User: The target is a DUF4258 domain-containing protein from uncultured Sulfurovum sp.

Target sequence: MTFIYREHAIQRMFERDIYETDVEETIKNGIIIENYFDDKPYPSFLALSVGKKPLHVVFAKNDEDNEIIVITAYYPDKKKWSEDYKTRIRK

Starting minibinder: SFEEEFERELRARFPNIPSYPNVFRILLRNLRAAARGGSFDFLDDPPPPPPPPDADDDDDPPDPEKTAIFREMMSIFKRLLARRRAQ

Backbone model:
């Protein structure tokens, strides 16, 4: 499995002090909470970390080449997400 | 090597900024993956699809100082890579 980071993801990780080890842990062992099957060129997903600090990671899967493309990562805002960070809060 | 040249340029430009080792590691991993037949598309990324409206955490205002540092690191990386690819 090969992780490839989009420039936007690298920028956000640098700005937010998010490490690649936490991102990759979230993708491998986290919970898929949203699916974007219509995304091109590959389907993408939103994953939630397991552990003490919630982390959201958006990534795409290129199953043909066994690649994971990291699109972005952020710490979810508790004002915008449910207490378990799995469901968006909408008005 | 490209890695030694990139590290040297970063250290010369940012001698005292401890956070760029993370960017350095990730950029080199992407380059190695591209050299193994992967794509250089990570350099020309369109913006990612945003999360659905009303919960757009990825659009938080960036720290302008960190943004400027990141842009400079990417500028160095892209210049060095373009030079190597032209050879």
């Amino acid at each position: 499995m090969t992780f490839i980071y989009r420039e936007h993801a690298i920028q956000r990780m640098f700005e937010r002090d998010i490490y690649e080890t936490d991102v990759e842990e979230t993708i491998k062992n986290g919970i898929i909470i949203e699916n974007y099957f219509d995304d091109k060129p590959y389907p993408s997903f939103l994953a939630l970390s397991v552990g003490k600090k919630p982390l959201h990671v958006v990534f795409a899967k290129n199953d043909e080449d066994n690649e994971i493309i990291v699109i972005t990562a952020y710490y979810p805002d508790k004002k915008k997400w449910s207490e378990d960070y799995k469901t968006r809060i909408r008005k | 090597s490209f890695e030694e040249e990139f590290e040297r340029e970063l250290r010369a430009r940012f001698p005292n900024i401890p956070s760029y080792p993370n960017v350095f590691r990730i950029l080199l991993r992407n380059l190695r993956a591209a050299a193994r037949g992967g794509s250089f598309d990570f350099l020309d990324d369109p913006p990612p699809p945003p999360p659905p409206p009303d919960a757009d955490d990825d659009d938080d205002p960036p720290d302008p100082e960190k943004t400027a540092i990141f842009r400079e690191m990417m500028s160095i990386f892209k210049r060095l890579l373009a030079r190597r690819r032209a050879q």

All structures and binding changes here are a model's predictions, not measurements.

What happens with binder arginine 25 to lysine and leucine 43 to phenylalanine? The arginine, in helix 2, pairs with target Glu20, and the loop leucine grazes target Glu7.

Advisor: Predicted binding is about level, so the starting design remains the current lead. Lysine keeps the positive charge and the salt bridge, while phenylalanine finds no lasting contact.

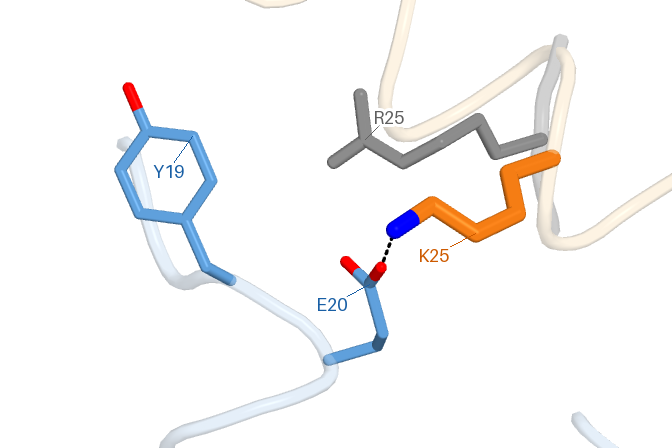
Arginine 25 to lysine near target Tyr19 and Glu20, with the old side chain gray, the new one orange and target residues blue. Throughout, dashed lines are the polar contacts of just the one model drawn; some don't hold up in repeat predictions, and the text doesn't count them.

User: What about glycine 37 to arginine and proline 52 to glutamate? The glycine, in helix 2, has no regular partner; the proline, in helix 3, brushes target Tyr36 and Arg88.

Advisor: A predicted gain makes this the current lead. Binder Arg37 forms a salt bridge with target Glu67, and binder Glu52 hydrogen-bonds to target His8 and Thr72. Either polar pairing could be responsible.

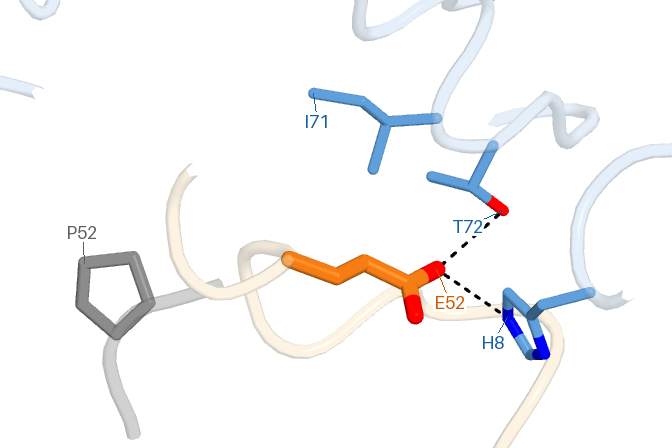
Proline 52 to glutamate beside target His8, Ile71 and Thr72.

User: And valine 23 to tryptophan with proline 49 to glutamate? The helix 2 valine rests against target Ile10 and Phe14, the loop proline against target Ile71.

Advisor: This mutant is a poorer predicted binder. Tryptophan keeps only target Phe14, and glutamate hydrogen-bonds to target His8. The large ring may fit badly where valine reaches both hydrophobic partners.

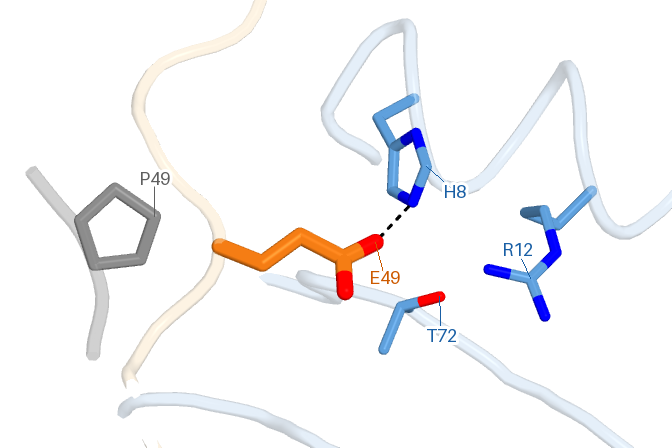
Proline 49 to glutamate with target His8, Arg12 and Thr72.

User: How about valine 23 to tyrosine, arginine 25 to tyrosine and aspartate 60 to glutamine? The valine touches target Ile10 and Phe14, the arginine pairs with target Glu20, and the loop aspartate skims target Arg16.

Advisor: By the model, it is less likely to bind. Binder Tyr23 misses target Ile10 and binder Tyr25 gives up the salt bridge, probably outweighing additions such as the glutamine's backbone hydrogen bond to target Arg16.

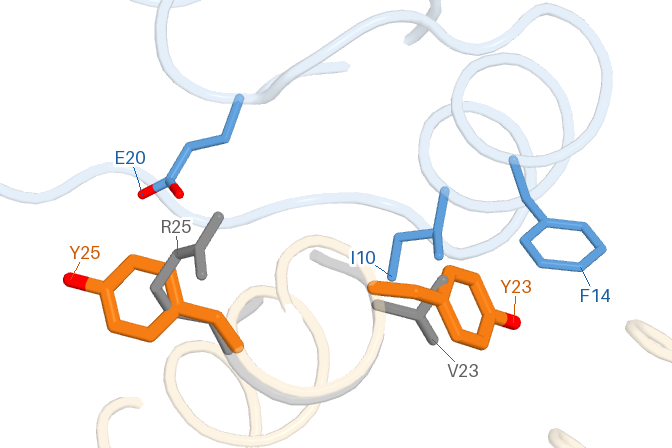
Valine 23 and arginine 25 to tyrosine, with target Ile10, Phe14 and Glu20.

User: What of alanine 55 to arginine and phenylalanine 70 to tryptophan? The alanine grazes target Tyr74; the phenylalanine, in helix 4, lies against target Glu7, Ile10, Gln11 and Phe14.

Advisor: That is a predicted loss. Arginine pairs with target Asp39, and tryptophan keeps the old neighbors while hydrogen-bonding to target Gln11. However, binder Val23 loses target Ile10, perhaps because the larger ring disturbs nearby packing.

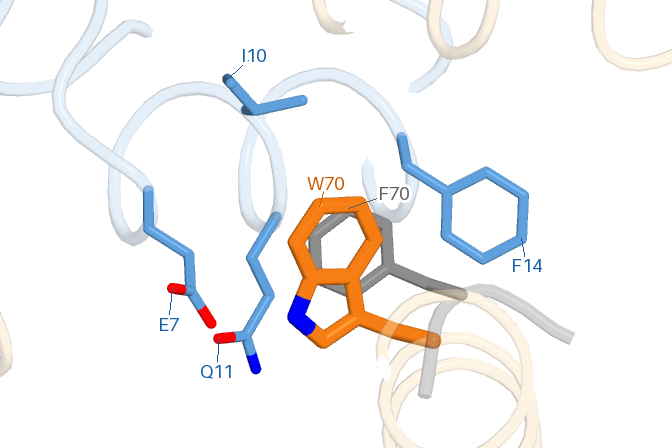
Phenylalanine 70 to tryptophan among target Glu7, Ile10, Gln11 and Phe14.

User: Consider aspartate 45 to asparagine, proline 50 to aspartate and glutamate 52 to asparagine. The first has no stable partner, the second touches target Asp39 and Ile71, and the third bonds to target His8 and Thr72.

Advisor: The prediction hardly moves, and the current lead stays. Neither loop replacement holds a contact, and binder Asn52 rests on target Arg88. The glutamate's hydrogen bonds appear dispensable.

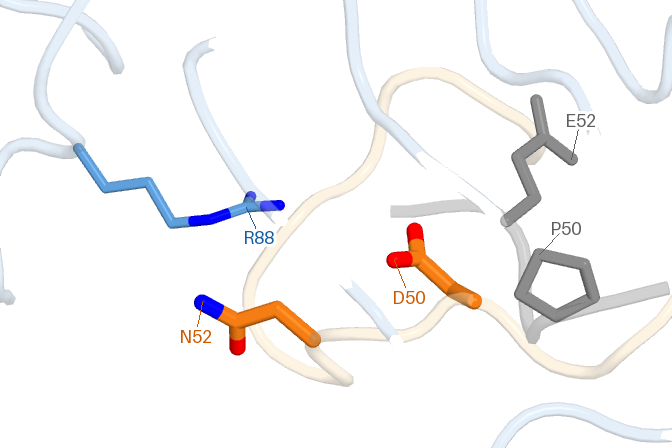
Glutamate 52 to asparagine and proline 50 to aspartate, with target Arg88.

User: And arginine 29 to aspartate with glutamate 52 to aspartate? The helix 2 arginine pairs with target Glu24, the glutamate with target His8 and Thr72.

Advisor: It is about as likely to bind, by the model, and is not kept. Binder Asp29 sits near the like-charged target Glu20, and binder Asp52 disengages. A new hydrogen bond from binder Asp57 to target Thr72 might compensate, but the contacts do not really explain the tie.

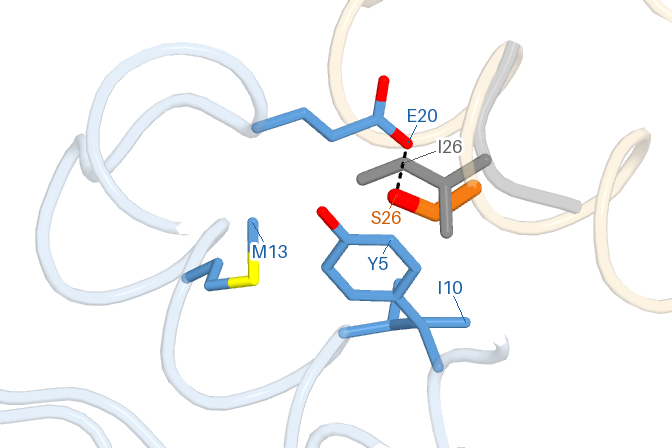
Isoleucine 26 to serine, with target Tyr5, Ile10, Met13 and Glu20.

User: What about the mutant that precedes that one, isoleucine 26 to serine with proline 49 to arginine? The helix 2 isoleucine nestles among target Tyr5, Ile10, Met13 and Glu20; the proline touches target Ile71.

Advisor: Against the same current lead, it is a poorer predicted binder. Serine hydrogen-bonds to target Glu20 but loses target Tyr5 and Met13, and arginine makes only glancing contact. A small polar group probably leaves this hydrophobic patch underfilled.

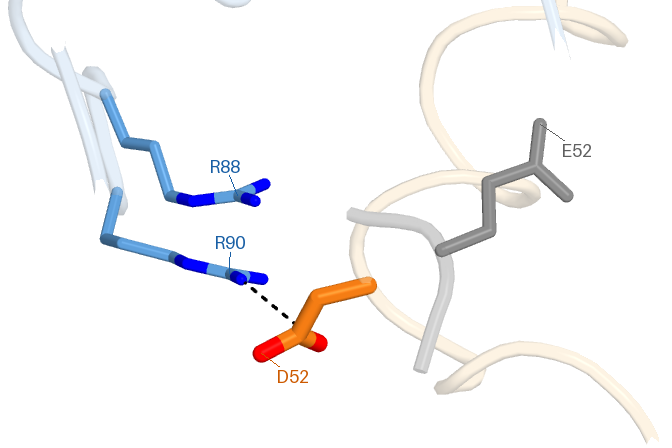
Glutamate 52 to aspartate, with target Arg88 and Arg90.

User: What follows from asparagine 22 to methionine, proline 53 to glutamate and lysine 66 to arginine? The asparagine touches target Tyr19, the proline brushes target Tyr36 and Arg88, and the lysine meets target Phe14, Glu15 and Asp17.

Advisor: This better predicted binder becomes the current lead. Methionine, in helix 2, spreads across target Met13, Phe14 and Tyr19. Arginine, in helix 4, keeps the lysine's partners and hydrogen-bonds to the backbone of target Phe14, while glutamate only skims target Arg88. Fuller coverage around target Phe14 is a plausible cause.

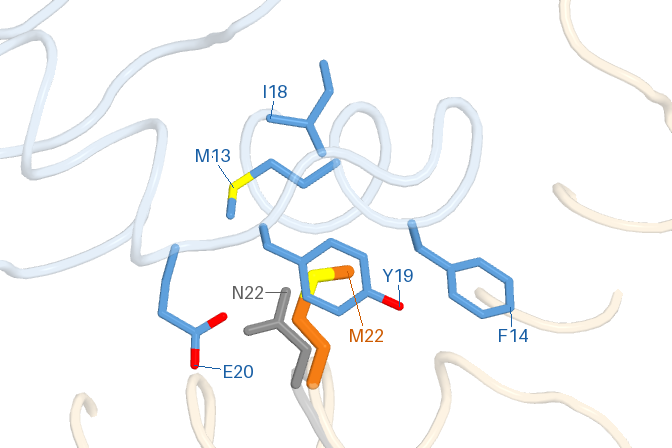
Asparagine 22 to methionine beside target Met13, Phe14 and Tyr19.

User: How about aspartate 56 to serine, proline 62 to aspartate and phenylalanine 70 to leucine? The aspartate bonds to target His8 and Arg12, the proline touches target Glu15, and the phenylalanine covers target Glu7, Ile10, Gln11 and Phe14.

Advisor: The predicted loss is large. Serine shifts to target Tyr75, the new aspartate has no lasting partner, and leucine misses target Glu7. Binder Val23 and Leu27 also lose target Ile10. The aromatic ring may support the surrounding packing, though its effect is not isolated.

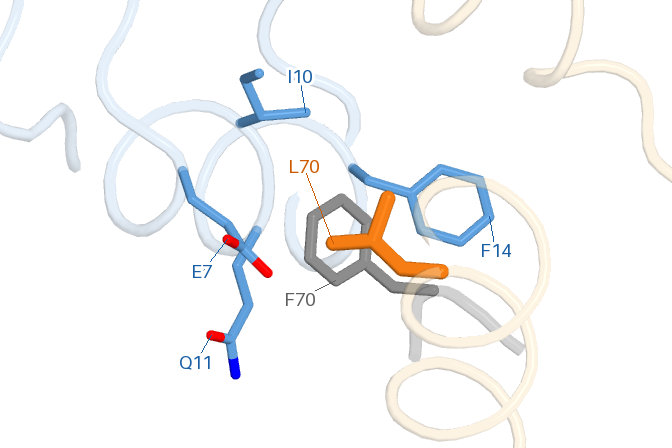
Phenylalanine 70 to leucine among target Glu7, Ile10, Gln11 and Phe14.

User: And aspartate 57 to glutamine with proline 62 to valine? The helix 3 aspartate contacts target Tyr74, Lys80, Trp81 and Arg88; the loop proline touches target Glu15.

Advisor: The model finds this more likely to bind, and it becomes the current lead. Glutamine lies along target Tyr74, Pro76 and Lys80 and hydrogen-bonds to the backbone of target Asp77. Valine reaches both target Glu15 and Arg16. The added packing may help, as may an amide that can donate hydrogen bonds.

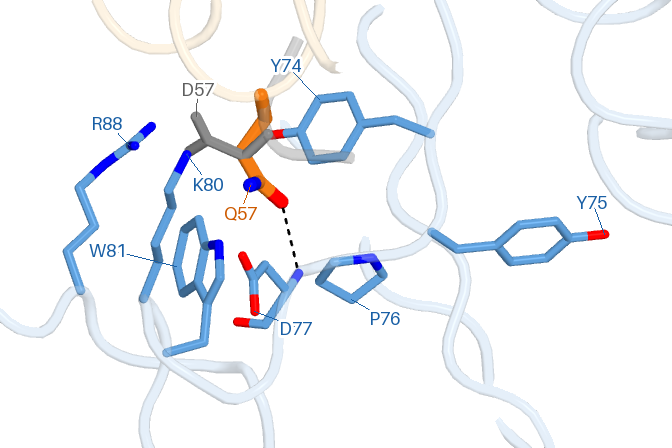
Aspartate 57 to glutamine near target Tyr74, Pro76, Asp77 and Lys80.

User: What about glutamine 57 to aspartate and aspartate 59 to alanine? The glutamine has those same contacts, and the aspartate pairs with target Arg12.

Advisor: It comes out a poorer predicted binder. Binder Asp57 holds no stable contact, and alanine merely brushes target Arg16. Losing both the packing and the salt bridge likely loosens helix 3 from the target.

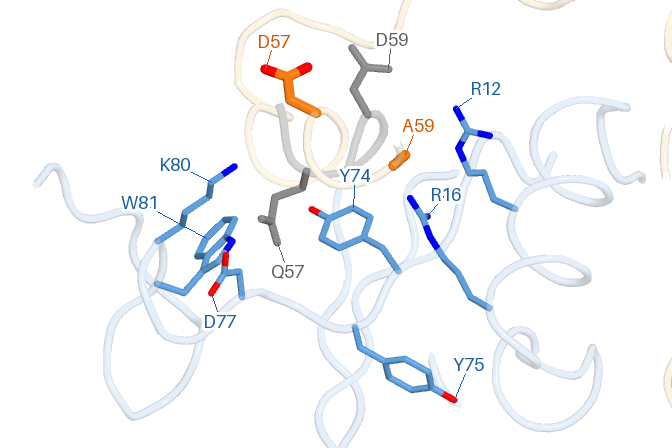
Glutamine 57 to aspartate and aspartate 59 to alanine, with target Arg12, Arg16, Tyr74 and Lys80.

User: Consider serine 19 to glycine and proline 47 to glycine. The helix 2 serine touches target Phe14; the loop proline has no regular partner.

Advisor: The result is a predicted loss. Binder Gly19 only grazes target Phe14, as binder Gly47 does target Arg6. Glycine's flexibility may also make the bound shape costlier to hold.

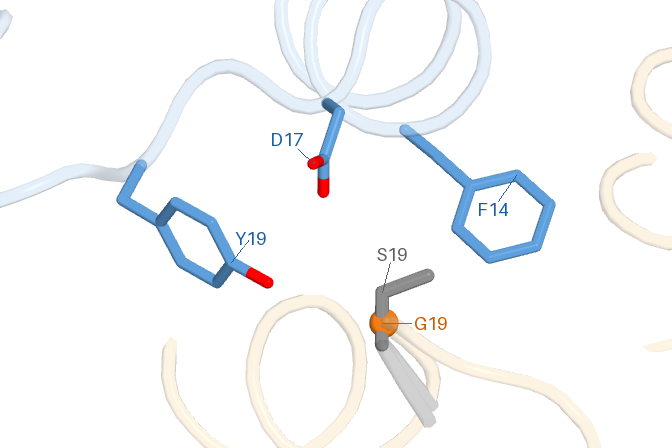
Serine 19 to glycine near target Phe14, Asp17 and Tyr19.

User: What of methionine 22 to leucine, arginine 29 to methionine and phenylalanine 70 to arginine? The methionine covers target Met13, Phe14 and Tyr19, the arginine pairs with target Glu24, and the phenylalanine meets target Glu7, Ile10, Gln11 and Phe14.

Advisor: This mutant is far less likely to bind, by the model. It cannot be placed reliably, so its contacts are unknown. Putting a charge against target Ile10 and Phe14 is one possible cause.

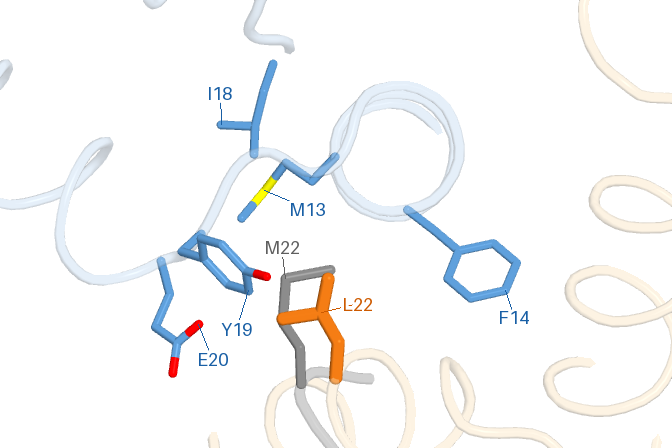
Methionine 22 to leucine, with target Met13, Phe14 and Tyr19.

User: And alanine 55 to histidine with aspartate 58 to alanine, both in helix 3? The alanine has no lasting contact; the aspartate hydrogen-bonds to target His8 and Thr72 and forms salt bridges with target Arg12 and Arg16.

Advisor: That gives a predicted loss. Histidine skims target Arg12, and the new alanine touches only target Tyr74. A methyl group presumably cannot stand in for a carboxylate at this positively charged site.

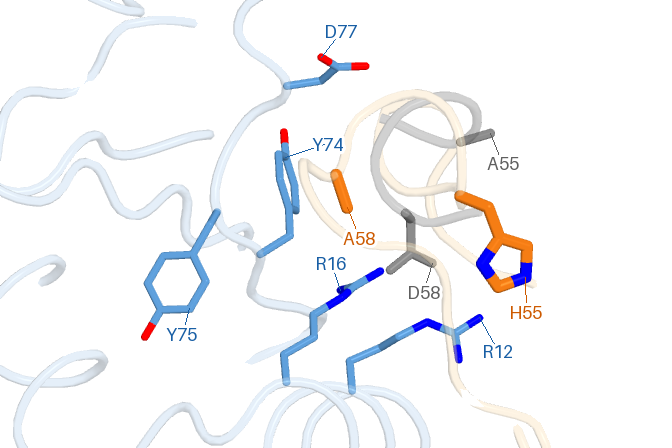
Aspartate 58 to alanine and alanine 55 to histidine, with target Arg12, Arg16 and Tyr74.

User: What if aspartate 58 to alanine comes with aspartate 56 to glutamine? Binder Asp56 now pairs with target Lys80.

Advisor: It too is a poorer predicted binder. Glutamine loses that salt bridge, and alanine again rests on target Tyr74. Binder Asp54 picks up target His8 and Arg12, apparently without making up the difference.

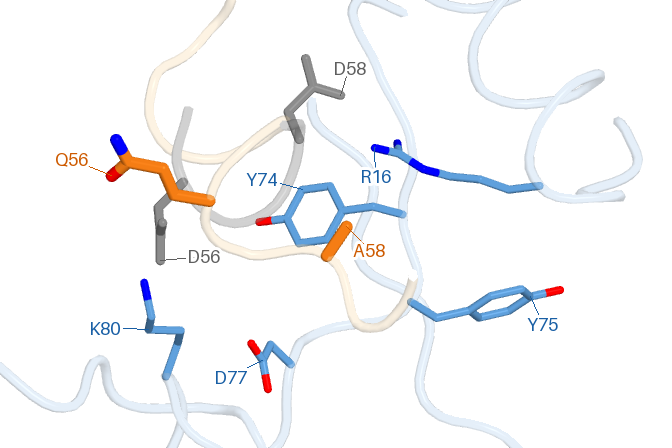
Aspartate 58 to alanine and aspartate 56 to glutamine, with target Arg16, Tyr74 and Lys80.

User: How about asparagine 30 to leucine and glutamine 57 to aspartate? The helix 2 asparagine hydrogen-bonds to the backbone of target Tyr5; the glutamine meets target Tyr74, Pro76, Asp77 and Lys80.

Advisor: The model makes this less likely to bind. Leucine touches target Ile4, but its side chain cannot hydrogen-bond. Aspartate turns toward target His8, Arg12, Arg16 and Thr72. The lost bonds to the target's backbone may matter more than these new pairings.

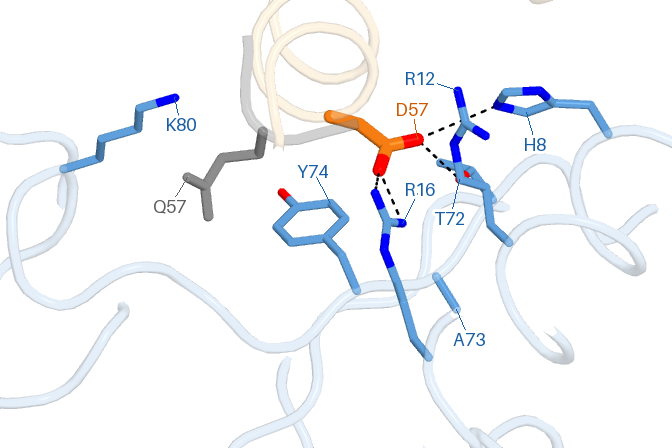
Glutamine 57 to aspartate near target His8, Arg12, Arg16 and Thr72.

User: And aspartate 58 to glutamine with valine 62 to arginine? The aspartate engages target His8, Arg12, Arg16 and Thr72; the valine touches target Glu15 and Arg16.

Advisor: This is a predicted loss. Glutamine only brushes target Tyr75, and arginine finds no stable partner. As with alanine, removing the negative charge at position 58 probably contributes.

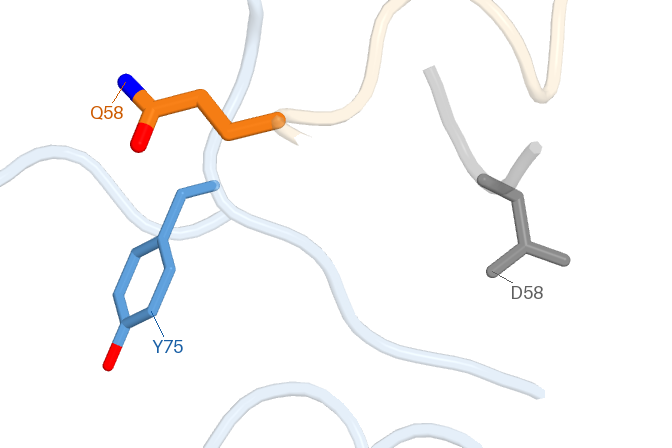
Aspartate 58 to glutamine beside target Tyr75.

User: Which design is best overall?

Advisor: The current lead, a far better predicted binder than the start, with a confidently modelled interface. It carries asparagine 22 to methionine, glycine 37 to arginine, prolines 52 and 53 to glutamate, aspartate 57 to glutamine, proline 62 to valine and lysine 66 to arginine.

Its sequence: SFEEEFERELRARFPNIPSYPMVFRILLRNLRAAARRGSFDFLDDPPPPPPEEDADQDDDPVDPERTAIFREMMSIFKRLLARRRAQ

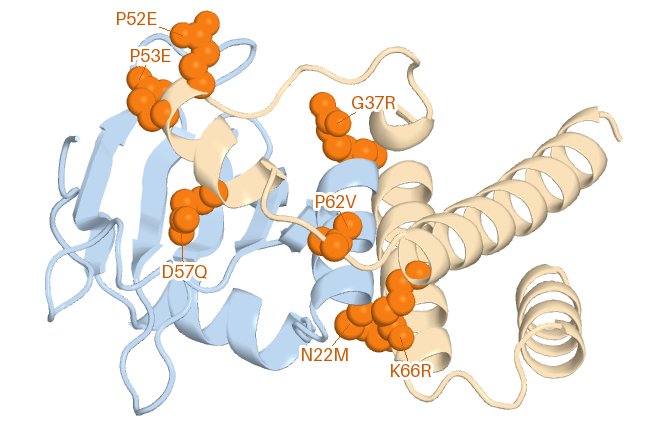
The final complex, with the target pale blue, the binder pale orange and the replaced side chains as orange spheres.

User: What does this target want from a binder?

Advisor: The predictions favor closely fitted hydrophobic side chains over target Ile10, Met13 and Phe14, supplied by binder Met22, Val23, Ile26 and Phe70. They also favor a carboxylate at binder position 58, facing target Arg12 and Arg16. Around these, the best design has amides at 30 and 57 bonding to the target's backbone, valine at 62, and arginines at 37 and 66 facing acidic residues. Binder position 52 appears tolerant, and position 25 accepts lysine.

They disfavor bulky aromatics at binder position 23, a small polar residue at 26, glycines at 19 and 47, tryptophan, leucine or arginine at 70, and neutral residues at 58. Since every mutant combines replacements, each of these preferences is an inference.